Interviewer: What is the target, and where is the site?

Designer: It is a glutamine amidotransferase from Sporosarcina, possibly just one domain. The site consists mostly of helices and loops. Every structure and every verdict on binding here comes from computation, with no measurements behind it.

Interviewer: The target sequence is: MKPLIGITSDLDPNGETLVQSNYSRAILRAGGLPVVLPAGIEDINEICSRLDGLLLTGGGDVNPLVYGEEPHQEIGRLSPERDEMELALTKCMTDKDKPVLGICRGHQVLNVSFGGTLHQHIYSKLSAELVQHNQQAEREFATHSVDVIEGSKLAGFAGASEVQVNSLHLQAVNVVKAPLVVTAVAKDGVIEALESTEHRFVMGVQWHPEALMNRNDPTSLNLFKHFIEAAGQAY

The starting nanobody is: QVQLQESGGGLVEAGGSLRLSCLGSGLSSSLILMGWFRQAPGKEREFVASIFRNQAYTNYADSVKGRFTISRDNAKNTVYLQMSSLKPEDTAVYYCAGYGPSSPLVWGQGTQVTVSS

The two are predicted to dock like this:
């Protein structure tokens, strides 16, 4: 039976539930069964018990109050219902050692769920010597490199110590707390990937591998394959 | 439309305890994320603690971990900060803050906490 993968979604200003179809297509291609979760579900334990894995998707900014900061004037659109639901659901899934993959915003939510922090707006808060992290090319194209930490799951999926990635973000991970460790960094020092040393599969990536799969990126294919395999290992 | 009102501040001796309350009104049932900040004279405002409406996630500043506990009674629209093992450096005006439906962050008026040595 295909593992059931919950996919978090956005709520737009008009009140519509939105998620890029690339996420569900990536899950289907890897052999999982995707279900879209609307923002604001209160029955966290019930959802958590029924899911085999959780995919935290991209979107707007995480509310800085969650990690103890007042909002910077350049903070983008906040989604408090997403913050509340996704942090609680991530905790429930990881407490049960169920697989979690965080992508872009989801990578940031994963970090915050373990007590870490974010840079609220990298171009306002960090040196002006950054690479472009909000690319002008279509999301299917890789535009910059990241250095991958030897021995990580990501290094195994990539088969290399450097990976070309796409980039569509203005927030980034800042403080990382155990059991999460940094597993990829851009040339400018921006943290691009995380994984847990204590869970079967808990990983975050700052780029969009679901879009890179449209061009058969082997690292992205392996990432989703192993995520779904972990979700299928129920016992 | 959302309004926050702190109470429970006062004078307490070092090592003592104090419980702050923050009452929300207006559309307070939509206050999804609430927290406490504090500001000592001549210093920047600093984060103390935060809690979600579902109470599944809390966060604390390192300086207060193990001494302060944030909690929330949704039926009373109230957030609490239980402070114990108080130190003179905890002396500050404590502000309740919350994320409301009509603005990104709503502040209360503040309540003074003074810890005497």
């Amino acid at each position: 039976m295909k593992p059931l993968i919950g996919i978090t979604s956005d709520l737009d200003p008009n009140g519509e539930t939105l998620v890029q179809s690339n996420y569900s297509r990536a899950i289907l291609r890897a052999g999982g069964l995707p279900v879209v979760l609307p923002a604001g579900i209160e029955d966290i334990n019930e959802i958590c018990s029924r899911l085999d894995g959780l995919l935290l998707t991209g979107g707007g900014d995480v509310n800085p109050l969650v990690y103890g900061e007042e909002p910077h004037q350049e903070i983008g659109r906040l989604s408090p219902e997403r913050d509340e639901m996704e942090l609680a659901l991530t905790k429930c899934m990881t407490d049960k050692d169920k697989p979690v993959l965080g992508i872009c915003r989801g990578h940031q939510v994963l970090n915050v769920s373990f007590g870490g922090t974010l840079h609220q707006h990298i171009y306002s808060k960090l040196s002006a010597e950054l690479v472009q992290h909000n690319q002008q090319a279509e999301r299917e194209f890789a535009t910059h490199s990241v250095d991958v930490i030897e021995g990580s799951k990501l290094a195994g999926f990539a088969g290399a110590s450097e990976v070309q990635v796409n980039s569509l973000h203005l927030q980034a991970v800042n403080v990382v707390k155990a059991p999460l460790v940094v597993t990829a960094v851009a040339k400018d020092g921006v943290i691009e990937a995380l994984e847990s040393t204590e869970h079967r599969f808990v990983m975050g990536v700052q780029w969009h591998p679901e879009a890179l799969m449209n061009r058969n990126d082997p690292t992205s294919l392996n990432l989703f394959k192993h995520f779904i395999e972990a979700a299928g290992q129920a016992y | 439309q959302v309004q926050l009102q702190e109470s429970g501040g006062g004078l307490v001796e070092a090592g003592g305890s104090l419980r702050l309350s923050c009452l929300g009104s207006g559309l307070s049932s939509s206050l999804i994320l609430m927290g406490w900040f504090r500001q000592a004279p001549g210093k920047e405002r600093e984060f103390v603690a935060s809690i979600f409406r579902n109470q599944a996630y809390t966060n604390y500043a390192d300086s207060v971990k193990g001494r302060f506990t944030i909690s929330r009674d949704n039926a009373k629209n109230t957030v609490y900060l239980q402070m114990s093992s108080l130190k003179p450096e905890d002396t500050a005006v404590y502000y309740c803050a919350g994320y409301g439906p009509s603005s990104p962050l709503v502040w209360g008026q503040g309540t003074q906490v003074t810890v005497s040595s």

Numbering runs sequentially along each chain, with no antibody scheme. Is predicted binding preserved when the binder's Tyr57, in CDR2, goes to Phe?

Designer: Preserved and improved, so this design becomes the parent for the next mutation. The starting nanobody has no reliable pose, whereas Phe57 settles against the target's Val66, Leu87, Val112 and Ser113. That largely hydrophobic patch probably suits a ring without a hydroxyl to bury.

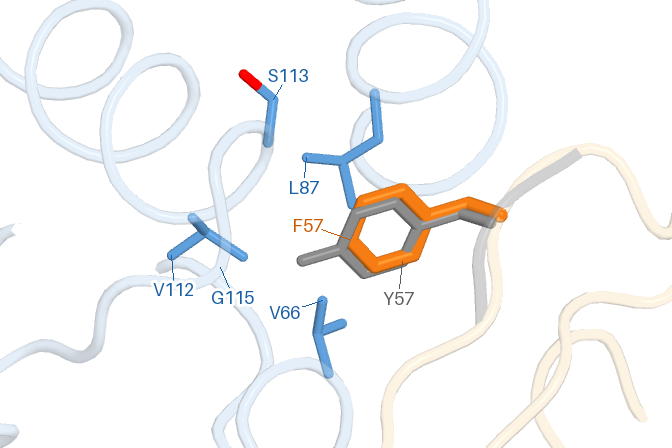
Tyr57 to Phe beside target Val66, Leu87, Val112 and Ser113, with the old side chain gray, the new one orange and target residues blue. Throughout, dashed lines are the polar contacts of just the one model drawn; the text follows the consensus of the predictions, so the two can differ.

Interviewer: Say whether Arg53 to Tyr in CDR2, with Tyr99 to Arg in CDR3, hurts or helps.

Designer: It hurts predicted binding badly, and the parent stays. Arg53 only grazes the target's Glu84, while Tyr99 rests on its Leu78 and Pro80. The variant has no dependable pose. A charge may suit that nonpolar pair poorly, but either mutation could be responsible.

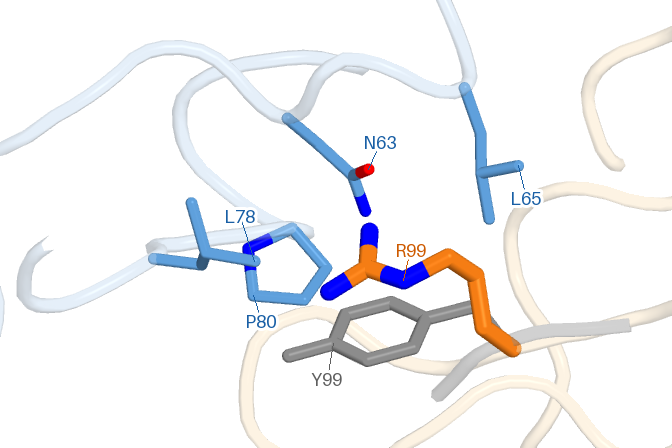
Tyr99 to Arg, laid onto the parent's pose, with target Asn63, Leu65, Leu78 and Pro80.

Interviewer: With Leu33 to Ile in CDR1 and Pro104 to Asn in CDR3, does the nanobody hold on as well?

Designer: Even better, the predictions say, and both carry forward. Ile33 covers the target's Leu65 and Val66 as leucine does, and neither residue at 104 makes lasting contact. In the framework, Phe37 gains target Glu70 and Phe47 gains Leu65, while Asp62 loses its salt bridge to Lys177. The binder may seat differently, though neither mutation can be credited alone.

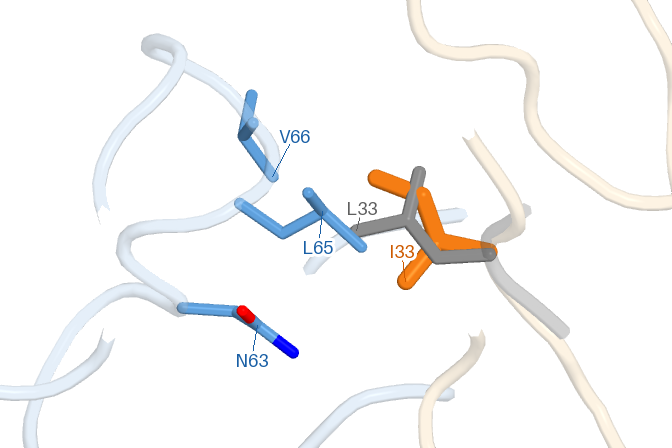
Leu33 to Ile with target Asn63, Leu65 and Val66.

Interviewer: How does Phe52 to Gly, in CDR2, affect the bound state?

Designer: The modelled complex is severely destabilised, so Phe52 stays. Its ring lies against the target's Val66, Asp83, Glu84 and Leu87; with glycine, no convincing pose emerges. Removing the side chain presumably leaves a gap and loosens the loop.

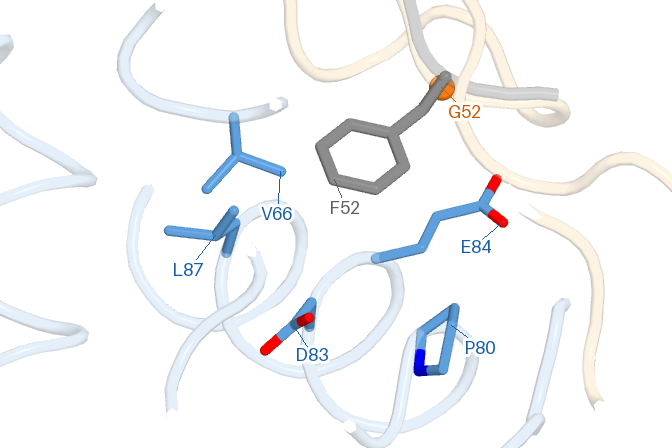
Phe52 to Gly with target Val66, Pro80, Asp83, Glu84 and Leu87.

Interviewer: Does Phe52 to Leu push affinity up or down?

Designer: Up, by prediction, making this the parent. Leu52 keeps only Glu84 and Leu87, but the binder's Ile33 now reaches target Asn63 and Pro80, and Arg53 rests on Glu84, although Tyr99 loses Pro80. A smaller hydrophobic group may fill the space while letting its neighbours approach.

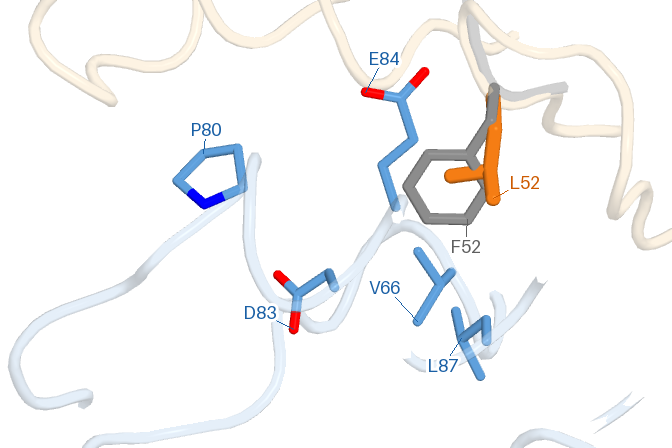
Phe52 to Leu with target Val66, Pro80, Asp83, Glu84 and Leu87.

Interviewer: Should Ile33 to Tyr, with Phe57 to Val, go into affinity maturation?

Designer: No, predicted binding falls sharply, and the parent stands. Ile33 nestles among the target's Asn63, Leu65, Val66 and Pro80, and Phe57 meets Val66, Val112 and Ser113. The variant cannot be placed with confidence. Tyrosine may be too bulky, valine too short, or both.

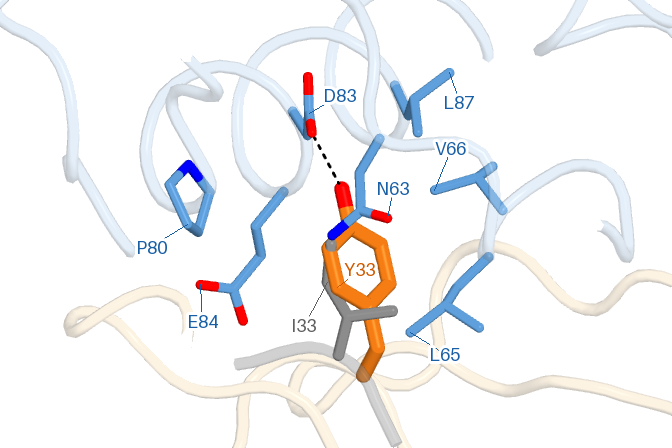
Ile33 to Tyr with target Asn63, Leu65, Val66, Pro80, Asp83, Glu84 and Leu87.

Interviewer: Does binding survive Tyr99 to Phe with Ser103 to Gly, both in CDR3?

Designer: It is predicted to be reduced, so neither is kept. Phe99 retains tyrosine's contacts with target Asn63, Leu65 and Leu78, and adds Pro71. But Gly103 gives up serine's light touch on Leu78 and Pro80, and Ile33 also loses Pro80. Uncovering that proline may outweigh the gain.

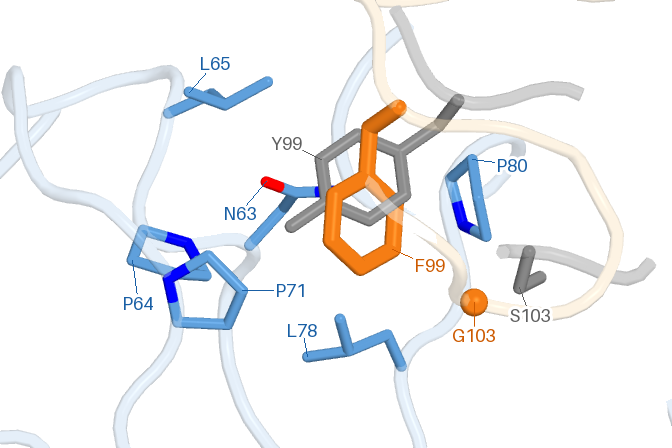
Tyr99 to Phe and Ser103 to Gly with target Asn63, Leu65, Pro71, Leu78 and Pro80.

Interviewer: Does Leu52 to Glu help or hurt?

Designer: It hurts in the model, and leucine stays. Glu52 loses the target's Leu87 and puts its negative charge beside Glu84, which probably repels it. Ile33 loses Asn63 and Pro80. Arg53 gains a salt bridge to target Glu81 and Ser103 settles on Leu78, apparently without compensating.

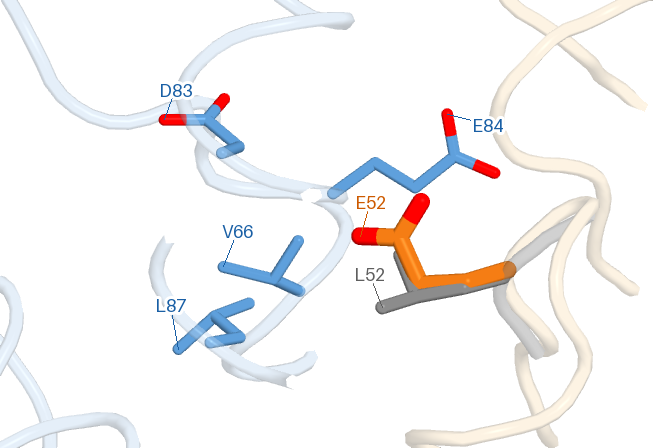
Leu52 to Glu with target Val66, Asp83, Glu84 and Leu87.

Interviewer: Is the hold as good with Gly100 to Asp and Ser103 to Ala, in CDR3?

Designer: A stronger hold is predicted, and both join the parent. Ala103 sits against the target's Leu78 and Pro80, which serine only brushes; a methyl group plausibly suits them better than a hydroxyl. Asp100 just reaches Pro80, where glycine makes no steady contact. Their contributions cannot be separated.

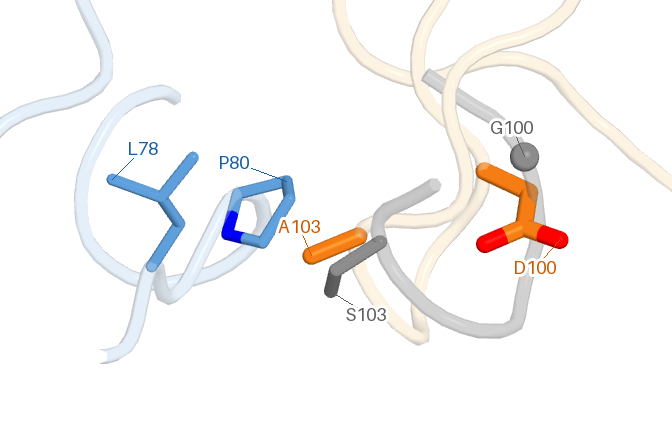
Ser103 to Ala and Gly100 to Asp with target Leu78 and Pro80.

Interviewer: What does Asp100 to Phe do to the bound state?

Designer: It is greatly destabilised in the prediction, so Asp100 remains. Both residues merely skim the target's Pro80, so the contacts don't explain the drop. An exposed ring or an altered loop shape might be responsible.

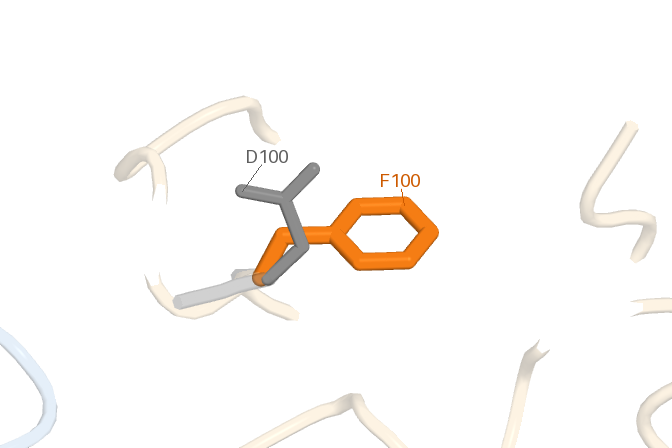
Asp100 to Phe, with no target residue close enough to draw.

Interviewer: Which way does affinity move with Leu52 to Met and Ala103 to Pro?

Designer: Down, as computed, leaving the parent unchanged. Met52 keeps the target's Glu84 but trades Leu87 for Asp83. Pro103 keeps Pro80 but loses Leu78, and Ile33 slips off Asn63 and Pro80. Each mutated position gives up a hydrophobic partner, so either may contribute.

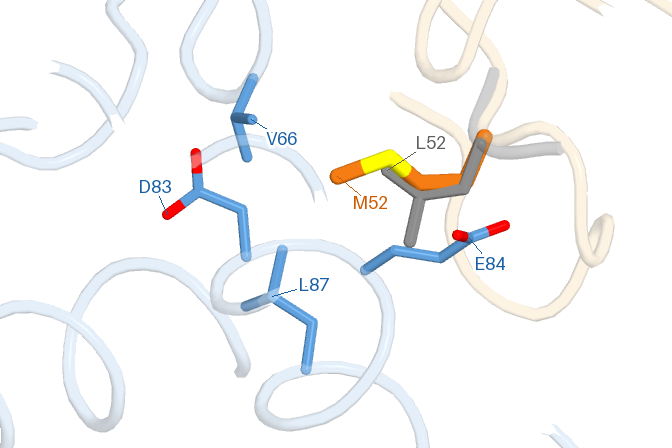
Leu52 to Met with target Val66, Asp83, Glu84 and Leu87.

Interviewer: Does Leu105 to Tyr, in CDR3, belong in affinity maturation?

Designer: No, it is expected to undermine binding, and is dropped. Leucine contacts only the target's Pro71. Tyrosine adds Leu65, Leu78 and a hydrogen bond to Asn63, and Tyr99 regains Pro80. However, the binder's Phe47 and Ser50 lose Leu65, and Ile33 loses Pro80. The larger ring seems to win its contacts at other residues' expense.

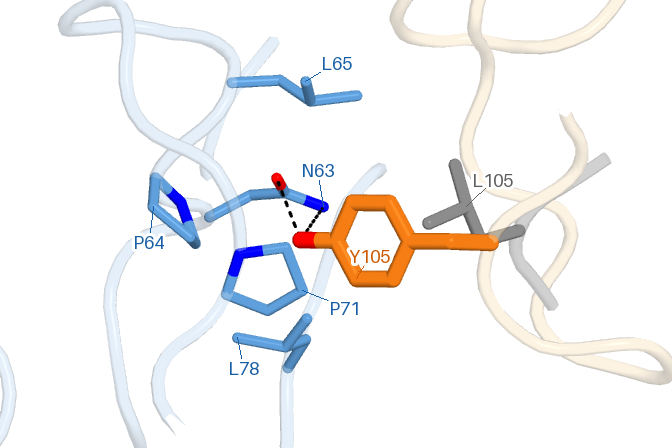
Leu105 to Tyr with target Asn63, Pro64, Leu65, Pro71 and Leu78.

Interviewer: Is binding preserved with Phe57 to Leu and, in CDR3, Ala97 to Trp?

Designer: No, it is predicted to be much reduced, and both are discarded. The parent's Phe57 spans target Val66, Leu87, Val112 and Ser113, while Ala97 scarcely reaches Leu65. The variant has no trustworthy pose. Leucine may underfill the patch, or tryptophan may crowd the interface.

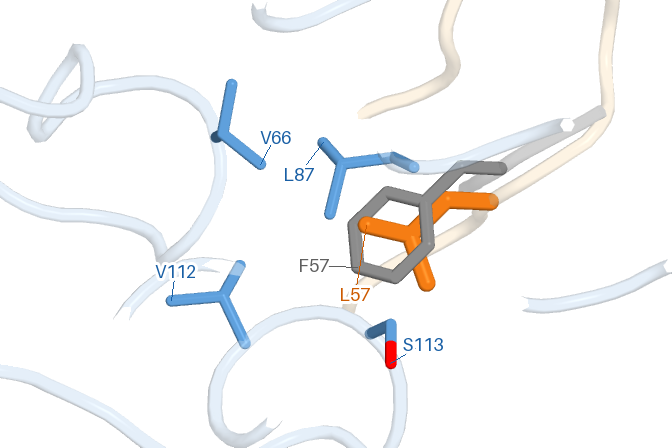
Phe57 to Leu with target Val66, Leu87, Val112 and Ser113.

Interviewer: Do Met34 to Ser in CDR1 and Asn59 to Phe in CDR2 hurt or help?

Designer: They help predicted binding, and both are kept. Asn59 hydrogen-bonds to the backbone of the target's Val66; Phe59 instead lies across Val66, Tyr67, Gly68 and Gly115. Glycines leave backbone exposed, which can suit a flat ring. Position 34 just grazes Leu65 either way, so Phe59 is the likelier cause, though it isn't tried alone.

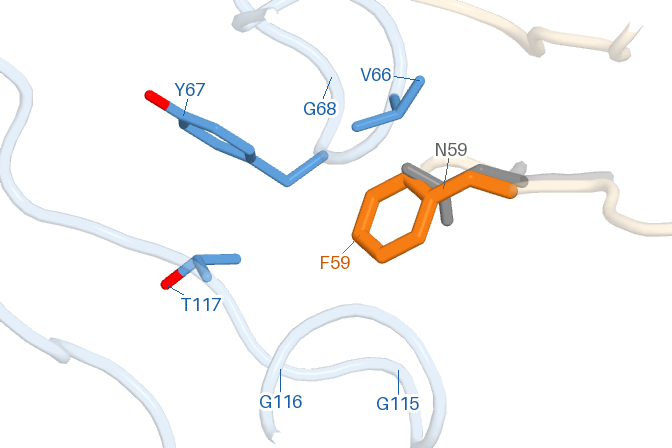
Asn59 to Phe with target Val66, Tyr67, Gly68, Gly115, Gly116 and Thr117.

Interviewer: Which design is best overall?

Designer: That last one, predicted to bind far better than the start, with a confidently modelled interface. It carries Ile33, Ser34, Leu52, Phe57, Phe59, Asp100, Ala103 and Asn104.

Its sequence is: QVQLQESGGGLVEAGGSLRLSCLGSGLSSSLIISGWFRQAPGKEREFVASILRNQAFTFYADSVKGRFTISRDNAKNTVYLQMSSLKPEDTAVYYCAGYDPSANLVWGQGTQVTVSS

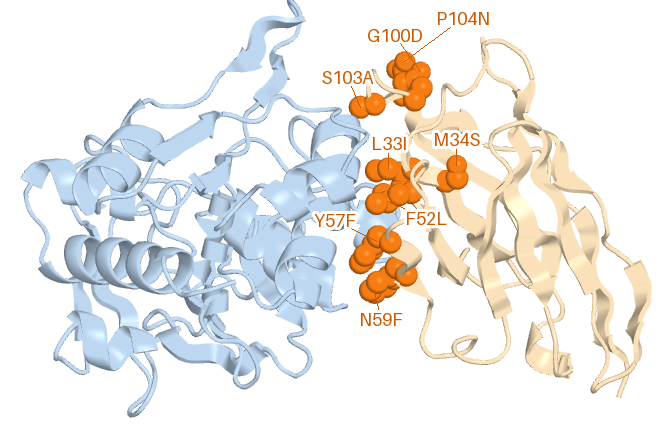
The final complex, target pale blue and binder pale orange, with side chains that differ from the start as orange spheres.

Interviewer: So what does this target want from a binder?

Designer: The predictions favor closely fitted hydrophobic packing. The binder's Ile33 covers target Leu65, Val66 and Pro80, and a medium nonpolar side chain, Leu52, meets Leu87. Phenylalanine suits position 57, against Val66, Leu87 and Val112, and probably 59, over Gly68 and Gly115. Tyr99 and a small Ala103 cover Leu78, while framework Phe37 and Phe47 back onto Leu65.

Complementary charges complete the modelled interface: binder Arg45, Arg53 and Asp62 pair with target Glu70, Glu84 and Lys177, respectively.

The predictions disfavor glycine or glutamate at 52, phenylalanine at 100 and tyrosine at 105. Smaller side chains at 57 look risky, though they appear only in paired mutations. Be wary, too, of new contacts that cost Ile33 its hold on the target's Pro80.